Reading side-chain changes in a minibinder against a Fic family toxin

The target is the toxin component of a Fic family toxin-antitoxin system from Actinacidiphila glaucinigra, possibly a single domain of it: MSNEQPDHLHLEVPWLLQLAEQITGDPQANDFGPLFAAVSRHSAVAMGRDVYGSLWLKAGALLETLSRLRTLEHSNRQFALMAAIAFLQVNGHSVNFPPKEAAILVRDVAEGDKSVVDAARALRDWAAT

The starting design is a 77-residue minibinder: DDDDDDDDDDEEEELERIAQRLIKAFNKLFDRAIRAVKENDGGGGSKEAIMELIKIYAAFFNKILDVVWKFLFDDDD

Structure prediction before any mutation:
């Protein structure tokens, strides 16, 4: 649709830490490893191509990684959603997520019942509304 | 059966609808702000300016999510 998105603005570890600071209680980050994993994953390039070929897949990779690996002492699932939404928003895509369905999606991804592709589809569907 | 009384379910559904409307309205404002920052810098965008907007965005969504999701994301433990 648009040639106005030739480059994706990827999240970075300091940005993720600042997002986490906005969570009620400012939960302590007990393990920085998942932050580096999420950054590396969503921005990964192999053989000259993005491993995650759309903004939606990149957002799904952020969501899956941060919801399944514990960075913070609490609220990791909320953190994962905030990171995915912030990534999409900074790249020009507003996601008008239904709060209850989004909670269910993040729970299902965190528990292994849904994958990056499932998350990407849900995020894309909510953005089209 | 007694728990499908209209008061509690209606209040939760109304909170859900209000939250969705606030999310949609806020998304419109922040989309315009992000776009303006990117276009004002010749399309390159200042990462620092974008990060400041993201922090404001995150603070807003944390408040909405905190009200709506408190019991749905009780804890990761």
């Amino acid at each position: 649709m648009s040639n106005e998105q030739p480059d994706h603005l990827h999240l970075e570890v300091p940005w993720l830490l600042q997002l986490a600071e906005q969570i009620t209680g400012d939960p302590q980050a007990n393990d920085f490893g998942p932050l580096f994993a999420a950054v590396s994953r969503h921005s990964a390039v192999a053989m000259g191509r993005d491993v995650y070929g759309s903004l939606w897949l990149k957002a799904g990779a952020l969501l899956e990684t941060l919801s399944r690996l514990r960075t913070l002492e609490h609220s990791n699932r909320q953190f994962a959603l905030m990171a995915a939404i912030a990534f999409l928003q900074v790249n020009g895509h507003s996601v008008n997520f239904p709060p209850k369905e989004a909670a269910i999606l993040v729970r299902d991804v965190a528990e292994g019942d849904k994958s990056v592709v499932d998350a990407a589809r849900a995020l894309r569907d909510w953005a089209a509304t | 059966d007694d728990d499908d009384d209209d008061d509690d379910d209606d209040e939760e559904e109304e909170l859900e609808r209000i939250a969705q409307r606030l999310i949609k309205a806020f998304n419109k404002l922040f989309d315009r702000a992000i776009r303006a920052v990117k276009e004002n810098d010749g399309g390159g965008g200042s990462k620092e300016a974008i990060m400041e907007l993201i922090k404001i965005y995150a603070a807003f969504f944390n408040k909405i999510l905190d009200v709506v999701w408190k019991f749905l994301f009780d804890d990761d433990d």

The binder meets the site with two helices. Helix 1 runs along target Ser94 to Lys100, mostly loop. Helix 2 crosses a largely helical surface that includes target Trp15, Gln18, Gln22, Gln78, Val90 and Ala103. All structures and outcomes here are model predictions, not laboratory measurements. Each trial makes substitutions in the working design, the best binder so far, and is compared with it.

Trial 1. Q: What does I23L/I34H/D76S do to the starting design? A: It is predicted to bind worse and is dropped. In helix 1, Ile23 rests against target Phe97 and Pro99, whereas leucine shifts to Asn96 and Phe97, leaving the proline. Binder positions 34 and 76 have little contact either way, and binder Lys38 loses its hydrogen bond to the target's Val90 backbone. Isoleucine may fit better, but no substitution is tested alone.

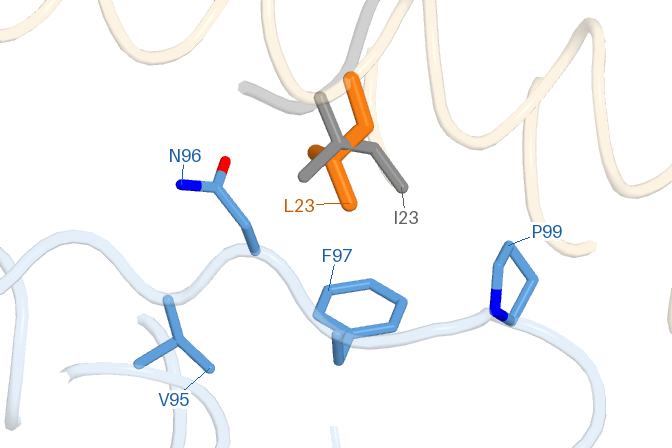
I23L near target Val95, Asn96, Phe97 and Pro99, with the old side chain gray, the new one orange and target residues blue. Throughout, dashed lines are the polar contacts of just the one model drawn; the text counts only contacts that most of the models share.

Trial 2. Q: How does I50M/W69D fare in helix 2? A: Predicted binding stays about the same, so neither is kept. Binder Met50 retains target Val90 and adds Trp15. Binder Trp69 covers target Gln78, Leu81 and Ala103, while the small, charged aspartate makes no lasting contact. Binder Phe73 moves onto target Gln78 and Leu81, perhaps compensating for the missing ring.

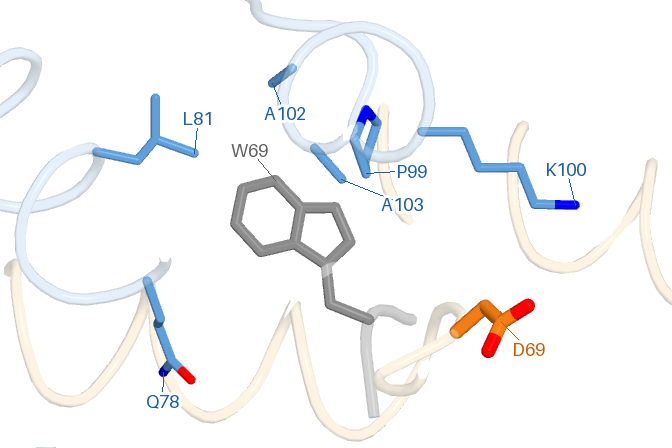
W69D with target Gln78, Leu81, Pro99 and Ala103.

Trial 3. Q: What follows from M51E/L72A/D76N? A: The variant is predicted to bind about as well and is set aside. Binder Glu51 keeps methionine's contact with target Trp15 and adds a hydrogen bond to Gln18. Shortening binder Leu72 nearly removes its contact with target Ala103, and loop position 76 stays peripheral. Gain and loss may cancel.

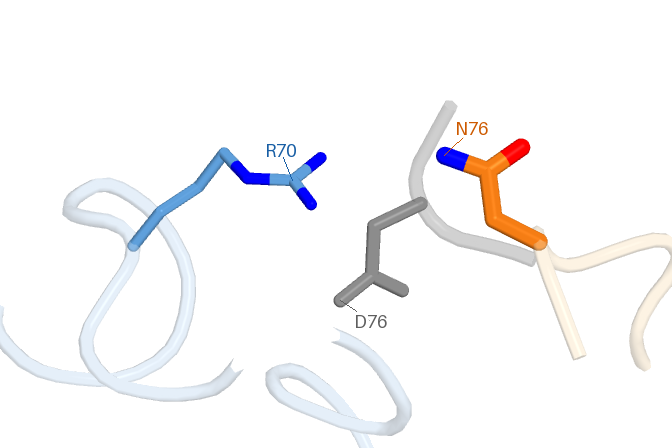
D76N near target Arg70, with the old binder laid onto the new pose.

Trial 4. Q: What about N27L/D76Y? A: No clear change in binding is predicted, and the working design stands. In helix 1, Asn27 hydrogen-bonds to target Ser94, Val95 and Asn96. Leucine gives up those bonds but lies against Ser94 and Val95, and its backbone bonds to target Gln89, possibly an even trade. Binder Tyr76 only grazes the target.

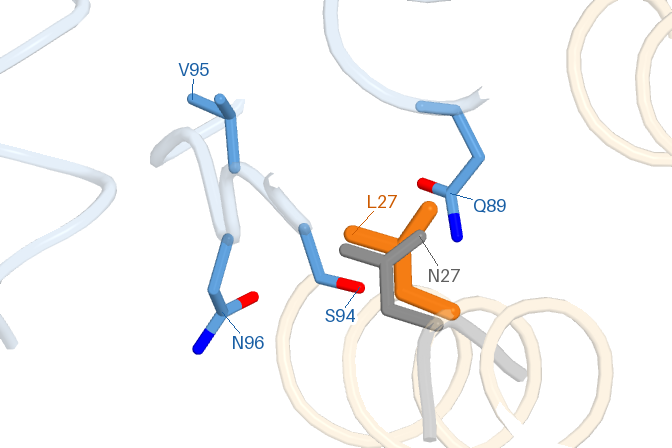
N27L with target Gln89, Ser94, Val95 and Asn96.

Trial 5. Q: How does K24Y/K47F compare? A: It is predicted to bind similarly and is not adopted. Binder position 24 touches target Asn96 as either residue. In helix 2, Phe47 keeps lysine's contacts with target Leu9 and Trp15 but cannot form its salt bridge to target Glu12, which suggests that the bridge matters little.

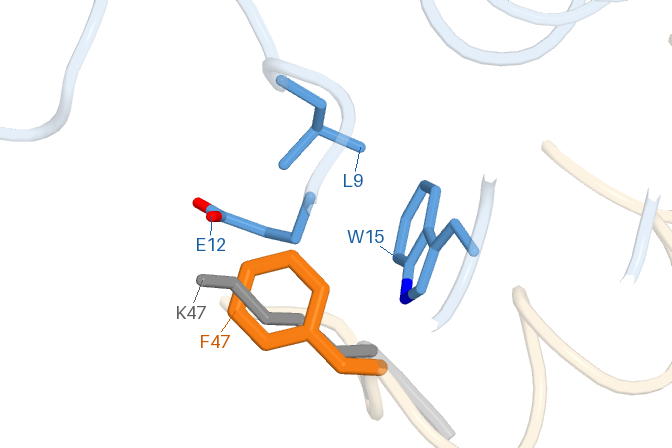
K47F with target Leu9, Glu12 and Trp15.

Trial 6. Q: What is the effect of A59R/D76N? A: Predicted binding is essentially unchanged, and both are left behind. In helix 2, Arg59 only brushes target Gln22, as alanine does, and binder Asn76 finds no stable partner. Elsewhere, binder Phe61 gains target Ile85, while binder Asn62 and Leu65 lose contacts with target Gln78.

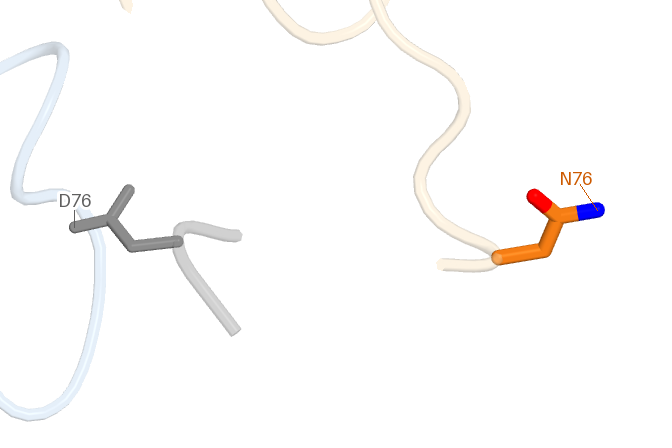
D76N, with the old binder laid onto the new pose and no target residue close enough to draw.

Trial 7. Q: Where does E16R/I34L/D66K lead? A: It is predicted to bind about equally well, so nothing carries forward. In helix 1, Glu16 touches target Pro99 and Lys100 and hydrogen-bonds to the Lys100 backbone. Arginine loses that bond and the proline, and puts positive charge beside the lysine. Binder Lys66 loses aspartate's hydrogen bond to target Thr24. Binder Leu34 settles against target Val90, which may help offset these losses.

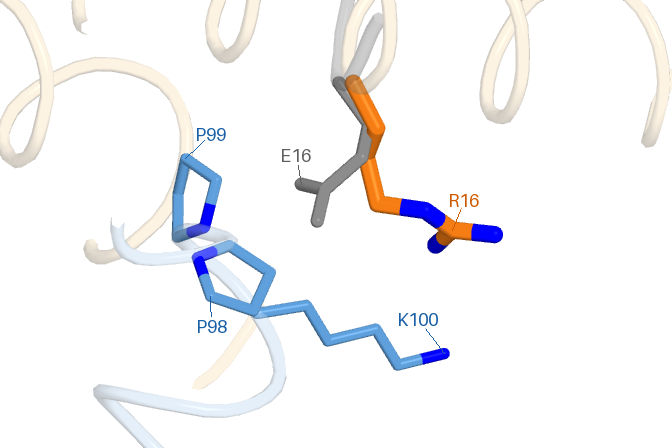
E16R with target Pro98, Pro99 and Lys100.

Trial 8. Q: What does D77A do alone? A: Predicted binding holds level, and aspartate stays. The binder's last residue merely skims target Arg70 and Glu73 in either form, so its charge seems unimportant.

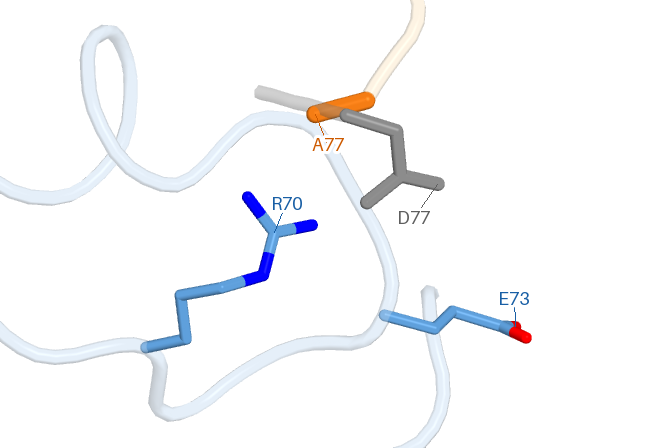
D77A near target Arg70 and Glu73.

Trial 9. Q: How does K47L/D76N turn out? A: It is predicted to bind much as before and is not kept. Binder Leu47 holds target Trp15 but loses Leu9 and the salt bridge to target Glu12, while binder Asn76 has no lasting contact. As in trial 5, the bridge appears dispensable.

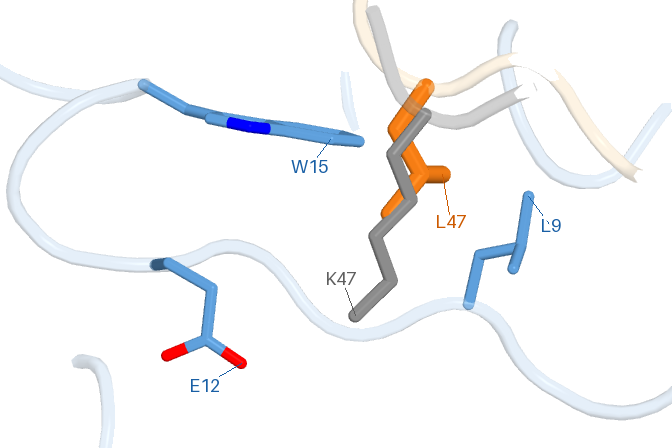
K47L with target Leu9, Glu12 and Trp15.

Trial 10. Q: What comes of A59R/N62S? A: The pair is predicted to bind better and enters the working design. Binder Arg59 now hydrogen-bonds to target Gln22. Binder Ser62 keeps asparagine's hydrogen bonds to target Thr24 and Gln78 and its contact with Ile23, but exchanges Gln22 for Met82. A smaller polar side chain may let helix 2 sit more snugly. A59R brings no predicted gain in trial 6, which hints at serine or the combination, but N62S is never tested alone.

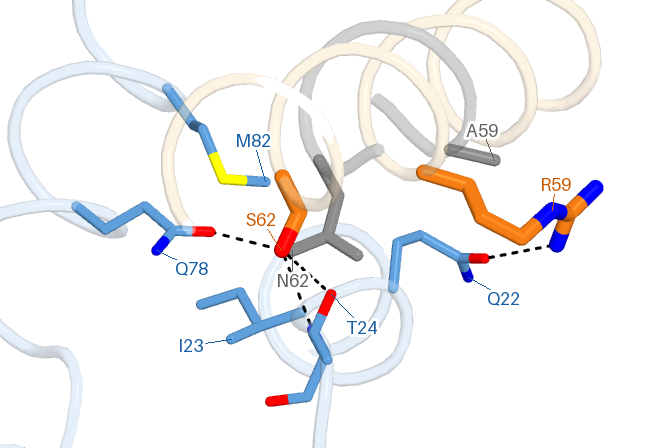
N62S and A59R with target Gln22, Ile23, Thr24, Gln78 and Met82.

Trial 11. Q: What happens with F73V? A: Binding is predicted to stay about level, and phenylalanine is retained. Its ring, late in helix 2, lies against target Ala103, which the shorter valine hardly reaches. That contact apparently contributes little.

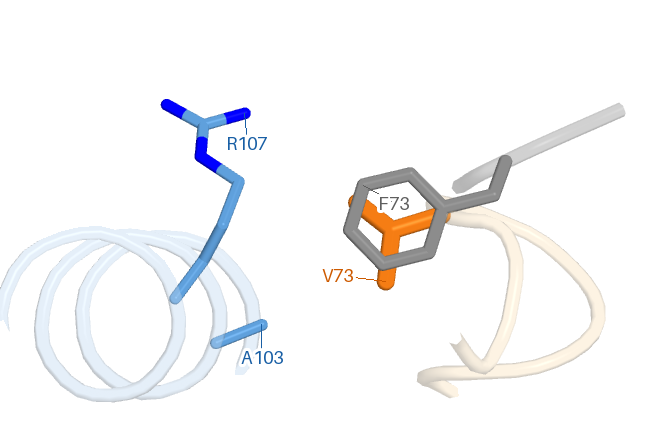
F73V with target Ala103 and Arg107.

Trial 12. Q: How does K55L compare? A: This variant is predicted to bind better and becomes the working design. Binder Lys55 rests only on target Gln22, whereas leucine also reaches Trp15, Gln18 and Leu19. A branched, uncharged side chain plausibly suits this partly hydrophobic surface, covering it without burying a charge. Binder Asp31 also gains a hydrogen bond to target Ser94. As the only substitution, K55L earns the credit.

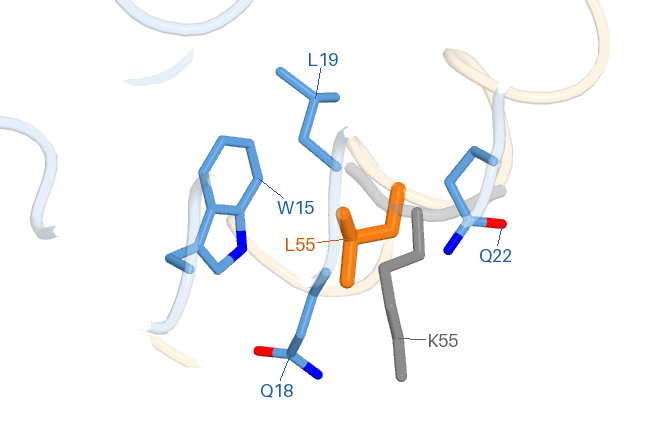
K55L with target Trp15, Gln18, Leu19 and Gln22.

Trial 13. Q: What does N27E/D31K do in helix 1? A: Predicted binding is worse, and the pair is discarded. Binder Asn27 hydrogen-bonds to the target's Val95 backbone and Asn96, and binder Asp31 to target Ser94. The longer, charged replacements still touch this loop but lose those bonds. That may explain the decline, although N27L is tolerated in trial 4, so losing asparagine need not be the cause.

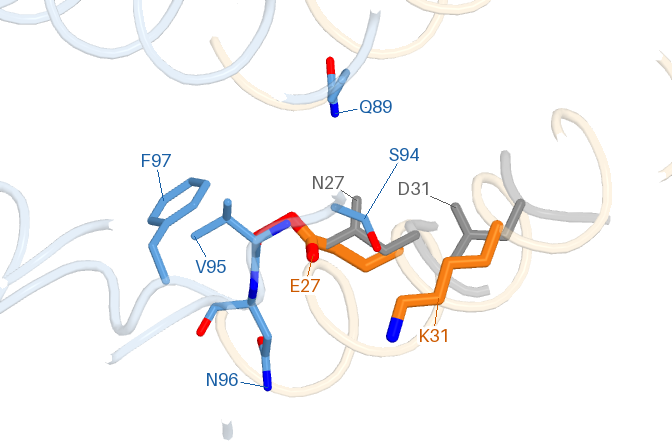
N27E and D31K with target Gln89, Ser94, Val95, Asn96 and Phe97.

Trial 14. Q: What does D76N do by itself? A: It is predicted to bind no differently and is not taken up. The binder's aspartate has no lasting contact, and asparagine only grazes target Arg70, consistent with a tail outside the interface.

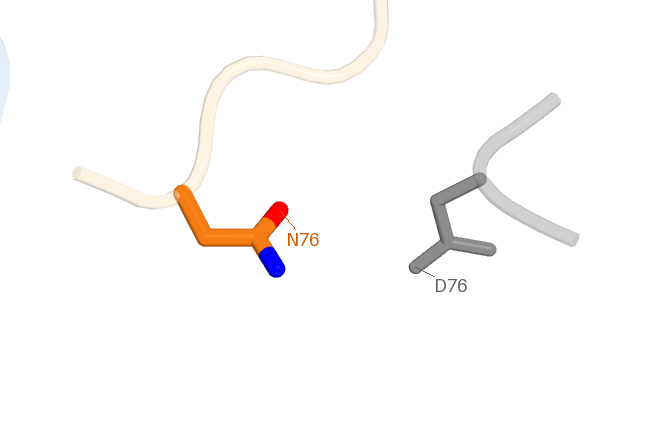
D76N, with the old binder laid onto the new pose and no target residue near enough to show.

Trial 15. Q: How does E12D/F30L/L72V fare? A: The trio is predicted to bind better, and all three join the working design. Binder position 12 stays clear of the target, Leu30 keeps phenylalanine's contact with target Gln89, and Val72 keeps leucine's with target Lys100. Elsewhere, binder Ala19 gains target Pro99 and binder Leu65 gains target Met82, while other contacts lapse, including binder Ser62's bond to target Gln78. Smaller side chains may let the helices settle, but the contacts do not clearly explain the result.

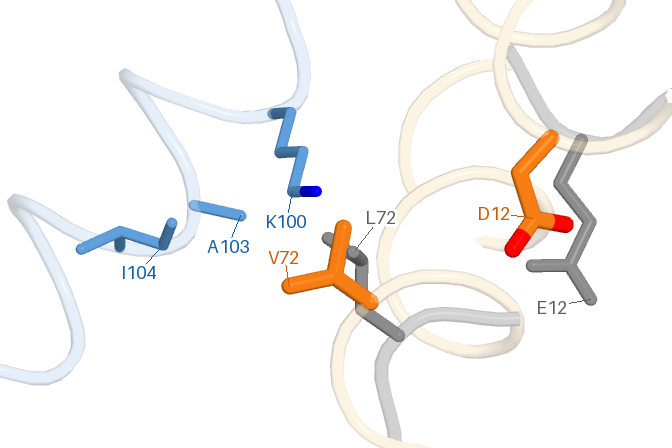
L72V and E12D, with target Lys100, Ala103 and Ile104.

Trial 16. Q: What results from E16K/R59N/F73M? A: It is predicted to bind far worse and is rejected. Binder Lys16 loses target Pro99 and the bond to the Lys100 backbone, and brings like charges together. Binder Asn59 bonds to the target's Gln22 backbone, which arginine only brushes, and binder Met73 adds target Arg77 to Ala103 and Arg107. The contacts newly made by binder Ala19 and Leu65 in trial 15 vanish. Repulsion may contribute, but E16R creates it in trial 7 without a predicted penalty, so the cause remains uncertain.

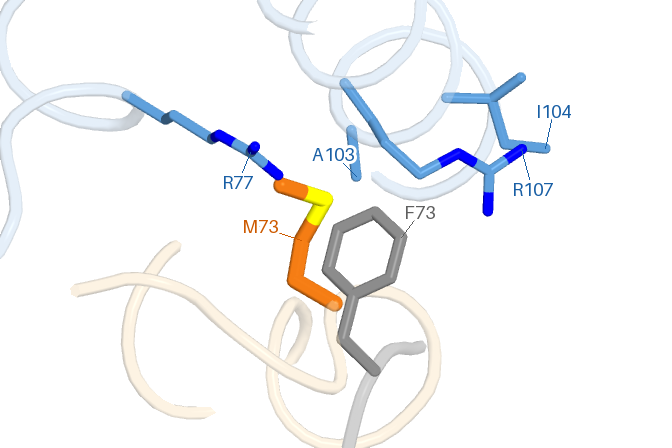
F73M with target Arg77, Ala103, Ile104 and Arg107.

The best design overall comes from trial 15 and carries E12D/F30L/K55L/A59R/N62S/L72V. It is predicted to bind far better than the start, with a confidently modelled interface.

Final sequence: DDDDDDDDDDEDEELERIAQRLIKAFNKLLDRAIRAVKENDGGGGSKEAIMELILIYARFFSKILDVVWKFVFDDDD

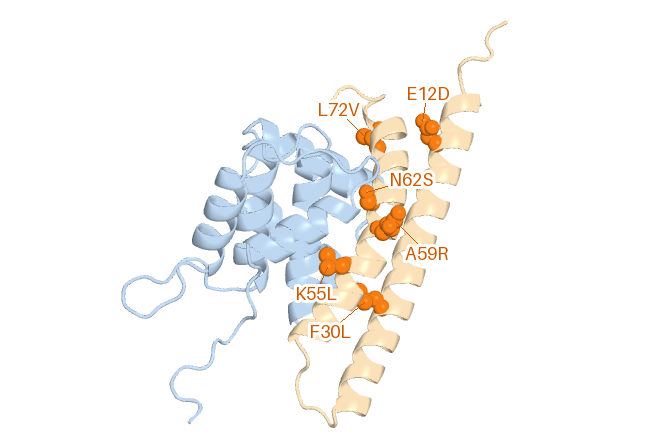
The whole final complex, with the target pale blue, the binder pale orange and side chains that differ from the start as orange spheres.

What does this target want? In helix 2, the predictions most clearly favor leucine over lysine at binder position 55, covering target Trp15, Gln18 and Leu19 alongside binder Met51 and Ile54. With less certainty, they favor a small polar residue at 62, bonded to target Thr24 and accompanied by Arg59, and compact hydrophobic residues at 30 and 72. Binder Leu65 and Trp69 cover the surface around target Gln78 and Leu81, though the tryptophan appears replaceable.

In helix 1, the predictions favor keeping Ile23 against target Phe97 and Pro99, short hydrogen-bonding residues at 27 and 31 along target Ser94 to Asn96, and Glu16 beside target Lys100. They caution against long charged residues at 27 and 31 together, and against the combinations containing I23L or E16K. The changes tried at binder position 47 and tail positions 76 and 77 offer little predicted gain.